Side-chain replacements in an antibody Fv against ferrous iron transport protein A

The target is ferrous iron transport protein A from Atopobiaceae, possibly a single domain of it: MAEAPVASSGGGPALPLSLANPGSVLTVRKVRRGAAAQHLANLGFVEGAQVRVVNQTSAGTIVSIKGSQLGLDRDTARQVMCC

The starting Fv, numbered sequentially along each chain (H: marks heavy, L: light, and unprefixed residues are the target's): VH: QVQLVQSGAEVKKPGSSVKVSCKASGYTFRFIAQHWVRQAPGQGLEWIGYILPVLGKAEYNQKFKDKATITADESTNTAYMELSSLRSEDTAVYYCARFVQNGAYWGQGTLVTVSS VL: DIQMTQSPSTLSASVGDRVTITCSASSSVNPVHWYQQKPGKAPKLLIYTTSNLASGVPARFSGSGSGTEFTLTISSLQPDDFATYYCHQGENLPLTFGQGTKVEVK

Structure prediction before any mutation:
Amino acid sequence: MAEAPVASSGGGPALPLSLANPGSVLTVRKVRRGAAAQHLANLGFVEGAQVRVVNQTSAGTIVSIKGSQLGLDRDTARQVMCC
Amino acid sequence: QVQLVQSGAEVKKPGSSVKVSCKASGYTFRFIAQHWVRQAPGQGLEWIGYILPVLGKAEYNQKFKDKATITADESTNTAYMELSSLRSEDTAVYYCARFVQNGAYWGQGTLVTVSS
Amino acid sequence: DIQMTQSPSTLSASVGDRVTITCSASSSVNPVHWYQQKPGKAPKLLIYTTSNLASGVPARFSGSGSGTEFTLTISSLQPDDFATYYCHQGENLPLTFGQGTKVEVK
């Protein structure tokens, strides 16, 4: 873990979505720049959004956001920073 | 605009299989769960399962885990559902659907009729 | 599994009536969505996230609720509103729908 997250006052240190435990409910802090960033923002991954980790798989992360089930491949899930 | 266009109606004999397609357009197909819902004649809506295209991962209602197989093809933005060992009680309209926080989009439905 | 139970199952009403449909969940859910379906058509989203009107839905429709109890209200029924209505929870697998409420002409 080369980039240790640094917490803001809102809920502890930020971590990549790809490292969050299944069942956890997290708040999106930011989406790192990358090919999927605009698509993720359009899907509701914006600062302050709540996301629940449904499962972590070898291929990526399954999440739920306000009744939507989304799958993010490993590289994409790594770009979503949460706390 | 988001569109979900399904394959046409099918008439099948008991014991056979059918594969229904759902071509998606107007959104980022790979990240969004593509759901399947059935409606038997005169009955309500029943969730079958979904596929997460980028992961190649399907999740099923336990009731349908031995009946339905859900797949996706990212190159054509198309989800598929195959129903096996068809019986008369599998006669229904089958919908593909996309559920997101501020919208829900449904395909037009595919009638599968199973009769001897 | 979270059961969604609608009441009533069938409702006879006249144009101009206030119509209330309830949806009870077997355990707490958040949020609930509402769909309208007419014969031979796919369901159409009316209310998303419990209380928000979907695009193009008339203001006579409203939704409310929390926890296990949710309500769809039509303030003044119009001819276009005779249909079947479904509540839906999309958060917990397996996803579940209410059994439907048919609103029919009196």

Every structure and binding outcome below is a computational prediction, not a measurement.

Variant 1. H:p.Ile32Val + H:p.Ala33Ser + H:p.Phe99Tyr is much less likely to bind than the starting design, by the model. In CDR-H1, H:Ile32 originally packs against Leu43 and Leu70, and H:Ala33 pairs its backbone with that of Gln69. The backbone of H:Phe99, in CDR-H3, bonds to Ser68. The variant cannot be placed reliably, but shortening H:Ile32 may weaken a hydrophobic contact.

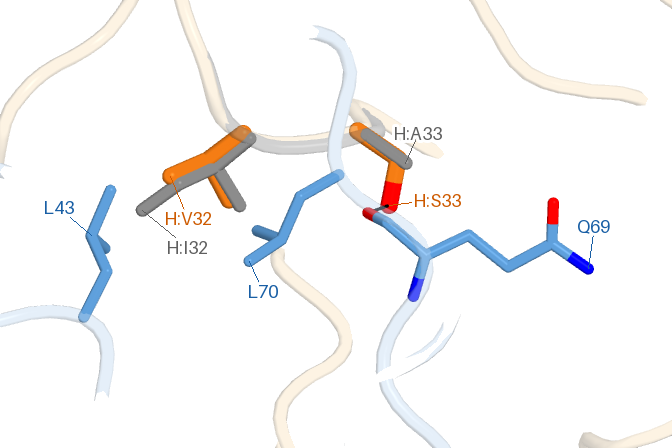
H:p.Ile32Val + H:p.Ala33Ser near Leu43, Gln69 and Leu70, with old side chains gray, new ones orange and target residues blue. In every panel, a dashed line is a polar contact in that particular model; the discussion ignores those that don't recur across predictions.

Variant 2. H:p.Val100Tyr + L:p.Gly90Asp + L:p.Leu95Ile underperforms in silico. Where valine only grazed Ser68, H:Tyr100 in CDR-H3 meets Leu43, Ser68 and Leu70 and hydrogen-bonds to the Leu43 backbone. In CDR-L3, however, L:Asp90 loses glycine's backbone bond to Gln69, and L:Ile95 drops a faint contact there. The binding pose shifts, suggesting that the added bulk fits poorly.

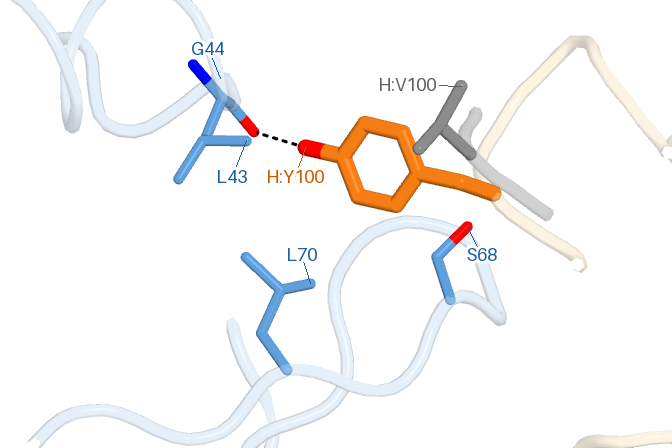
H:p.Val100Tyr near Leu43, Ser68 and Leu70.

Variant 3. H:p.Thr28Asp + H:p.Leu52His + H:p.Phe99Thr is predicted to destabilize the complex severely. H:Thr28 in CDR-H1 had hydrogen-bonded to His39, and H:Leu52 in CDR-H2 had rested on Ile62, Leu70 and Gly71. No dependable pose emerges, though polar histidine seems a poor match for that hydrophobic patch.

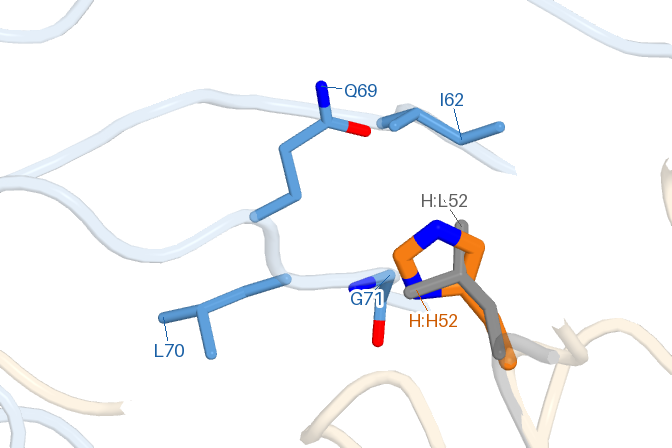
H:p.Leu52His near Ile62, Leu70 and Gly71.

Variant 4. With H:p.Arg30Asn + H:p.Leu52Phe, the Fv is less likely to bind, by the model. H:Asn30 in CDR-H1 gives up marginal contacts with Gly71 and Asp73. H:Phe52 keeps leucine's partners and adds Gln69, but H:Ala33 loses its backbone pairing with Gln69 and H:Ile32 leaves Leu43. Despite some gains nearby, the larger ring may crowd CDR-H1 away.

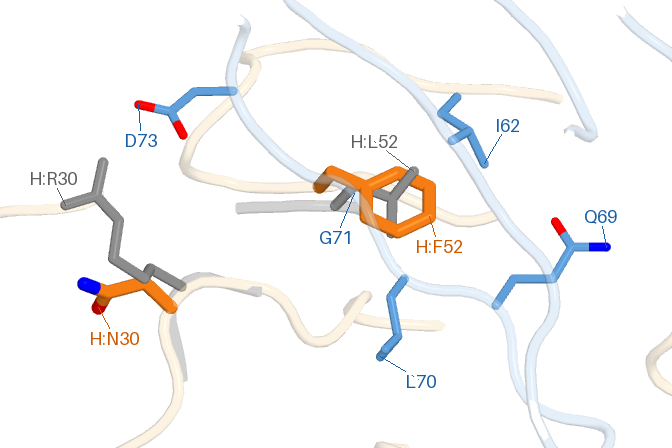
H:p.Arg30Asn + H:p.Leu52Phe near Ile62, Gln69, Gly71 and Asp73.

Variant 5. H:p.Phe31Leu + H:p.Leu52Val + L:p.Glu91Ile underperforms badly in silico. Before replacement, H:Phe31 in CDR-H1 covers Leu43, Leu72 and Thr76, while L:Glu91 in CDR-L3 hydrogen-bonds with Arg52, Ser64 and Gly67. Two hydrophobic side chains shrink and a carboxylate disappears, but without a trustworthy pose their effects cannot be separated.

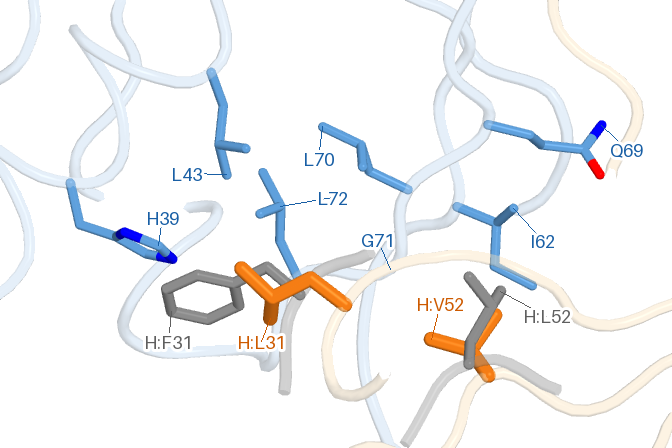
H:p.Phe31Leu + H:p.Leu52Val near Leu43, Ile62, Leu70 and Leu72.

Variant 6. For H:p.Ala33Gln + H:p.Leu55Ala + L:p.Glu91Asn, a large destabilization of the complex is predicted, with no reliable placement. H:Leu55 in CDR-H2 had lain across Ala59, Gly60, Ile62 and Gly71, a surface alanine probably cannot cover. Glutamine may crowd the backbone pairing at H:33, and asparagine lacks glutamate's reach and charge.

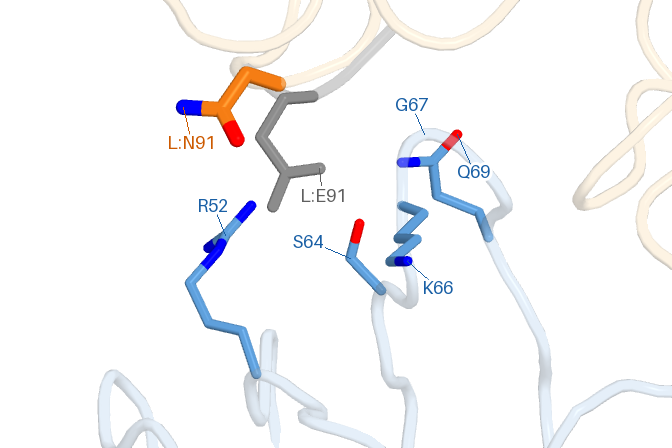
L:p.Glu91Asn, laid onto the earlier pose, near Arg52, Ser64 and Gly67.

Variant 7. H:p.Thr28His + H:p.Leu55Ser + H:p.Phe99Asn makes binding far less likely, by the model. The replaced residues had contacted His39, the Ile62 patch and Ser68, respectively. The new pose is uncertain, but small, polar serine plausibly leaves the surface beneath H:55 uncovered.

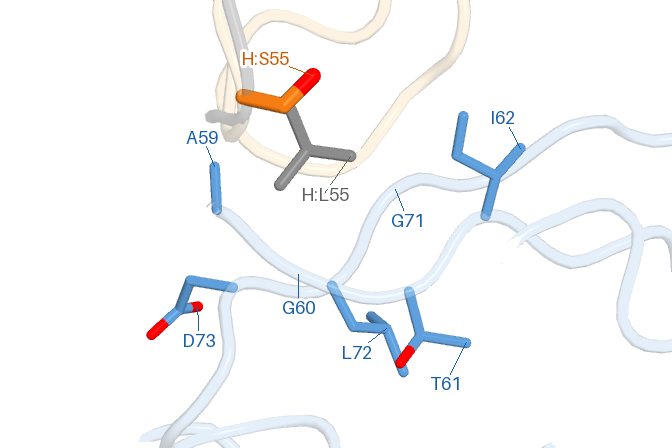
H:p.Leu55Ser, laid onto the earlier pose, near Ala59, Gly60, Ile62 and Gly71.

Variant 8. H:p.Thr28Val + H:p.Leu52Ile + L:p.Leu95Phe outperforms the starting design in silico. H:Val28 forfeits the hydrogen bond to His39, and H:Ile52 preserves the packing against Ile62, Leu70 and Gly71. L:Phe95 lies against Gln69, which leucine only brushed. Better coverage of Gln69 may outweigh the lost bond, although no replacement is tested alone. This becomes the working design.

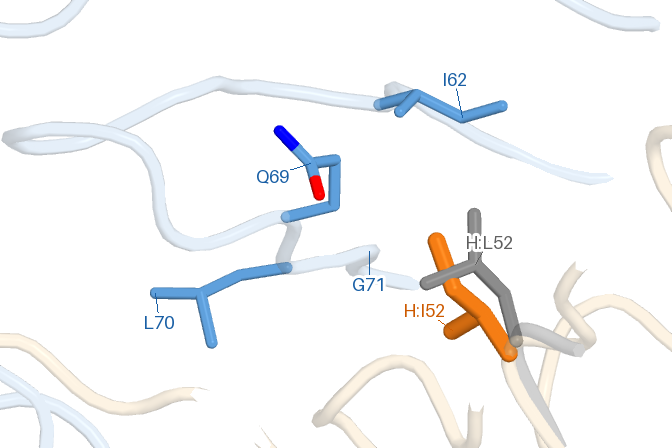
H:p.Leu52Ile near Ile62, Leu70 and Gly71.

Variant 9. Adding H:p.Val28Met + H:p.Val54Leu is predicted to destabilize the complex greatly. Methionine reaches His39 and Leu43, and H:54 in CDR-H2 trades Asp73 for Leu72. Meanwhile H:Phe31 loses Leu72, H:Leu55 loses Gly60, and H:Gln101 in CDR-H3 moves from Ile65 to Lys66. The longer side chains may displace their neighbors, but these contacts hardly explain so large a decline.

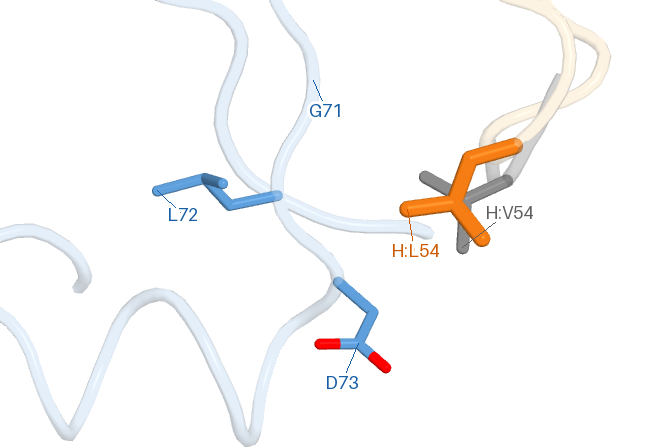
H:p.Val54Leu near Gly71, Leu72 and Asp73.

Variant 10. H:p.Tyr27Lys + L:p.Thr49Asp + L:p.Glu91Pro underperforms the working design in silico. H:27 in CDR-H1 and L:49 in CDR-L2 lose only glancing contacts, with Leu43 and Lys66. Proline removes the salt bridge and backbone bond that L:Glu91 makes with Arg52, and L:Gly90 releases Gln69. These CDR-L3 losses seem the likeliest cause.

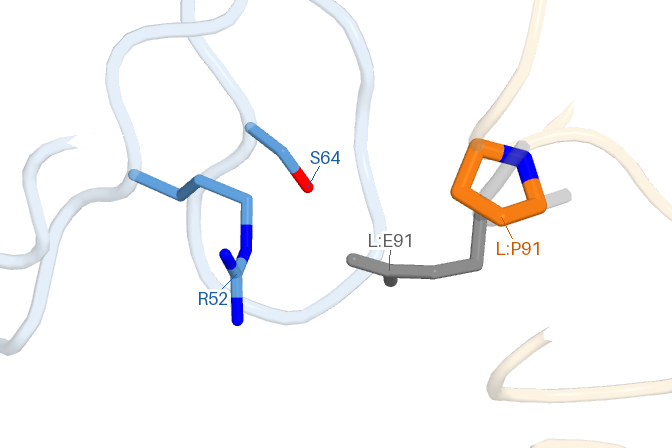
L:p.Glu91Pro near Arg52 and Ser64.

Variant 11. The Fv carrying H:p.Phe31Asn + L:p.Asn52Ser is more likely to bind, by the model. H:Asn31 gives up Leu72 and Thr76 but retains Leu43 and the backbone pairing with Gly71. Its amide adds hydrogen bonds to His39 and the Gly71 backbone, which probably explain the gain, since L:52 in CDR-L2 makes no lasting contact before or after. Both replacements join the working design.

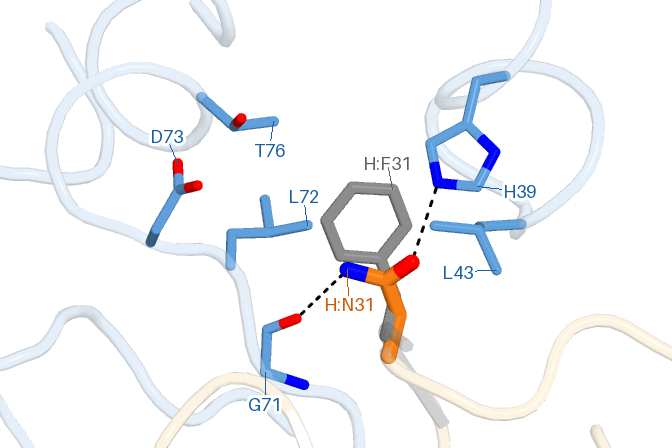
H:p.Phe31Asn near His39, Leu43, Gly71 and Leu72.

Variant 12. H:p.Asn31Gly + H:p.Tyr50Gly falls far below the working design in silico and yields no credible pose. Glycine removes both the amide that bonded to His39 and Gly71 and the CDR-H2 ring that lay against Gln69. It may also make the loops too flexible.

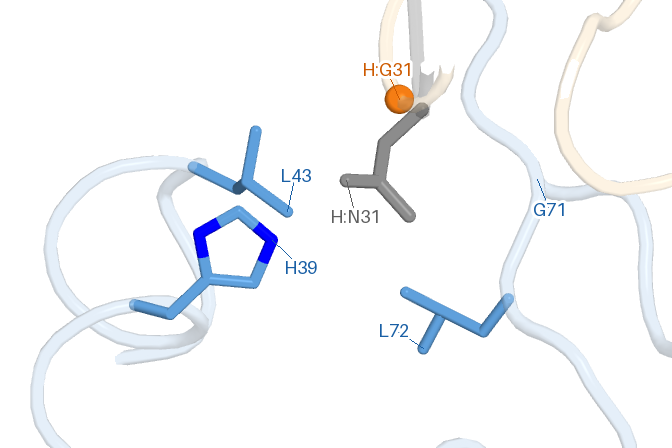
H:p.Asn31Gly, laid onto the earlier pose, near His39, Leu43 and Gly71.

Variant 13. H:p.Ile32Leu + H:p.Phe99Gln + H:p.Gln101Tyr is predicted to destabilize the complex. H:Leu32 keeps Leu70 but loses Leu43, while H:Gln99 preserves the backbone bond to Ser68. H:Tyr101 retains Lys66 and bonds to Ser68 through its backbone, but loses Ile65 and glutamine's hydrogen bond to the Leu43 backbone. A looser hold on the helix bearing Leu43 may outweigh new light-chain contacts with Ser64 and Lys66.

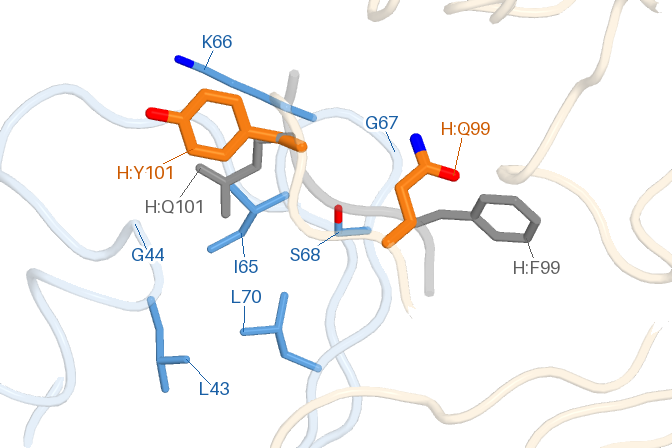
H:p.Phe99Gln + H:p.Gln101Tyr near Leu43, Ile65, Lys66 and Ser68.

Variant 14. By the model, H:p.Tyr50Glu + H:p.Ile52Val + L:p.His33Asn is much less likely to bind, and its position on the target is unresolved. L:His33 in CDR-L1 had only skimmed Gly67. Exchanging the ring beside Gln69 for a charge, and shortening the side chain over Ile62 and Leu70, probably matter more.

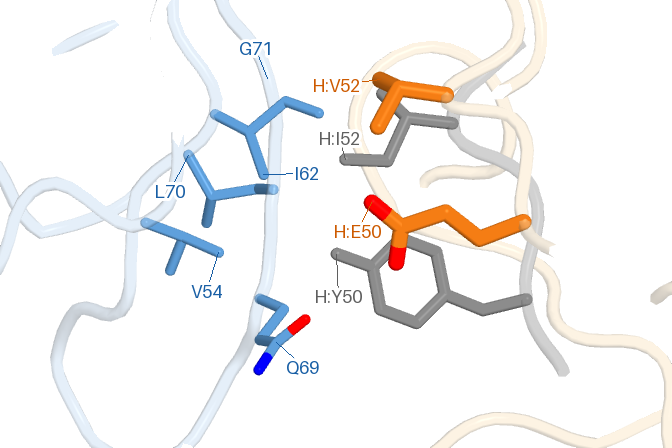
H:p.Tyr50Glu + H:p.Ile52Val near Ile62, Gln69 and Leu70.

Variant 15. H:p.Val28Asn + H:p.Phe99Arg + H:p.Val100Leu is predicted to stabilize the complex. H:Asn28 keeps valine's packing against His39 and Leu43 and restores a hydrogen bond to His39. H:Arg99 retains the backbone bond to Ser68, packs against it and bonds to the Lys66 backbone. H:Leu100 exchanges faint contacts for packing against Leu43. H:Gln101 leaves Lys66 and bonds to the Asn42 backbone, while L:Tyr48 and L:Thr49 meet Lys66. Any of the three replacements may contribute, and all enter the working design.

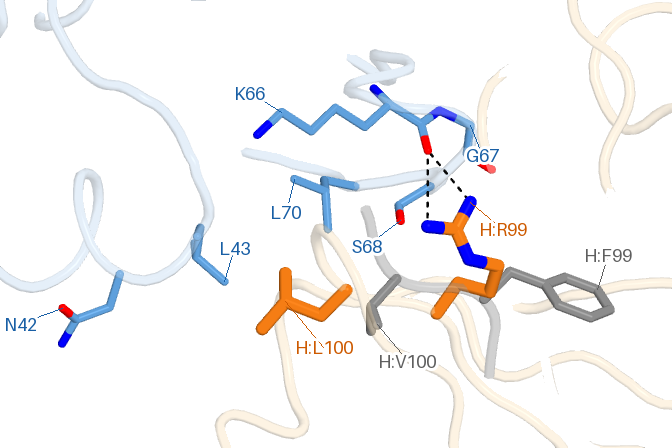
H:p.Phe99Arg + H:p.Val100Leu near Leu43, Lys66 and Ser68.

Variant 16. H:p.Leu55Trp + L:p.Glu91Ile underperforms by a wide margin in silico. Tryptophan keeps leucine's contacts and adds Leu72. L:Ile91 still touches Arg52, but the salt bridge and the hydrogen bonds to Arg52 and Ser64 vanish. H:Asn28 and H:Asn31 also lose their bonds to His39. The extra packing apparently cannot repay these polar losses.

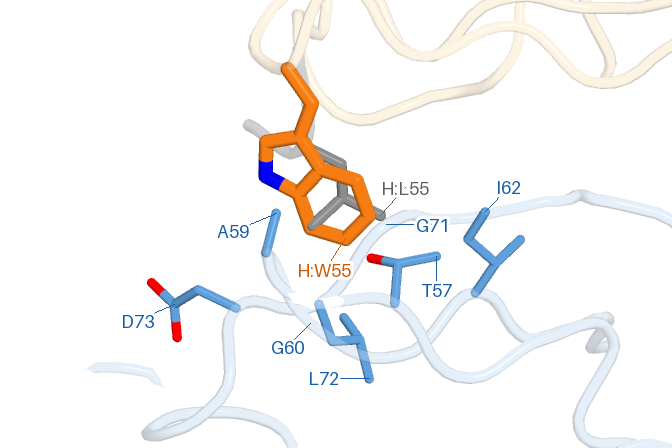
H:p.Leu55Trp near Ala59, Ile62, Gly71 and Leu72.

The best design is variant 15, which accumulates the replacements of variants 8, 11 and 15. It has a confidently modeled interface and is far more likely to bind than the start, by the model.

Its sequence is: VH: QVQLVQSGAEVKKPGSSVKVSCKASGYNFRNIAQHWVRQAPGQGLEWIGYIIPVLGKAEYNQKFKDKATITADESTNTAYMELSSLRSEDTAVYYCARRLQNGAYWGQGTLVTVSS VL: DIQMTQSPSTLSASVGDRVTITCSASSSVNPVHWYQQKPGKAPKLLIYTTSSLASGVPARFSGSGSGTEFTLTISSLQPDDFATYYCHQGENLPFTFGQGTKVEVK

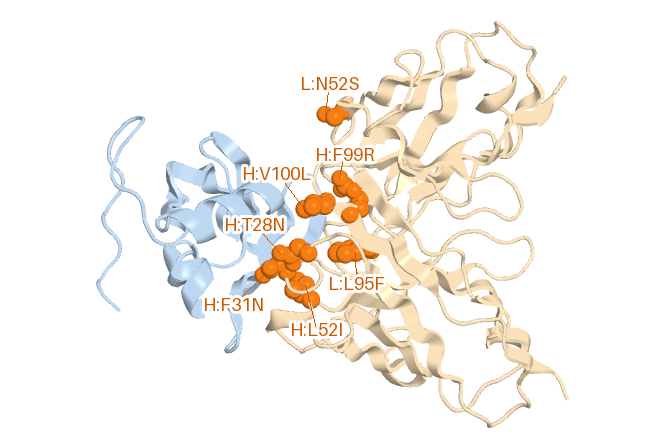
The final complex, with the target pale blue, the binder pale orange and side chains that differ from the start as orange spheres.

The predictions favor a binder that holds both the Ser68–Gly71 strand and the helix carrying His39 and Leu43. The strand takes backbone hydrogen bonds from H:31, H:33, H:99 and L:90, with small residues retained at H:33 and L:90 and aromatic rings at H:50 and L:95 against Gln69. Medium-sized aliphatic side chains suit the hydrophobic surfaces: isoleucine at H:32 and leucine at H:100 against Leu43, and isoleucine at H:52 and leucine at H:55 over Ile62. Polar partners complete the interface, with asparagines at H:28 and H:31 for His39, arginine at H:99 and glutamine at H:101 for target backbone groups, and glutamate at L:91 for Arg52 and Ser64.

The predictions disfavor variants that remove that glutamate or the H:50 ring, or that put small, polar or aromatic residues at H:52 or H:55. Because the replacements come in groups, these preferences remain inferences. Extra contact from a bulkier side chain is best avoided when it comes with the loss of established hydrogen bonds.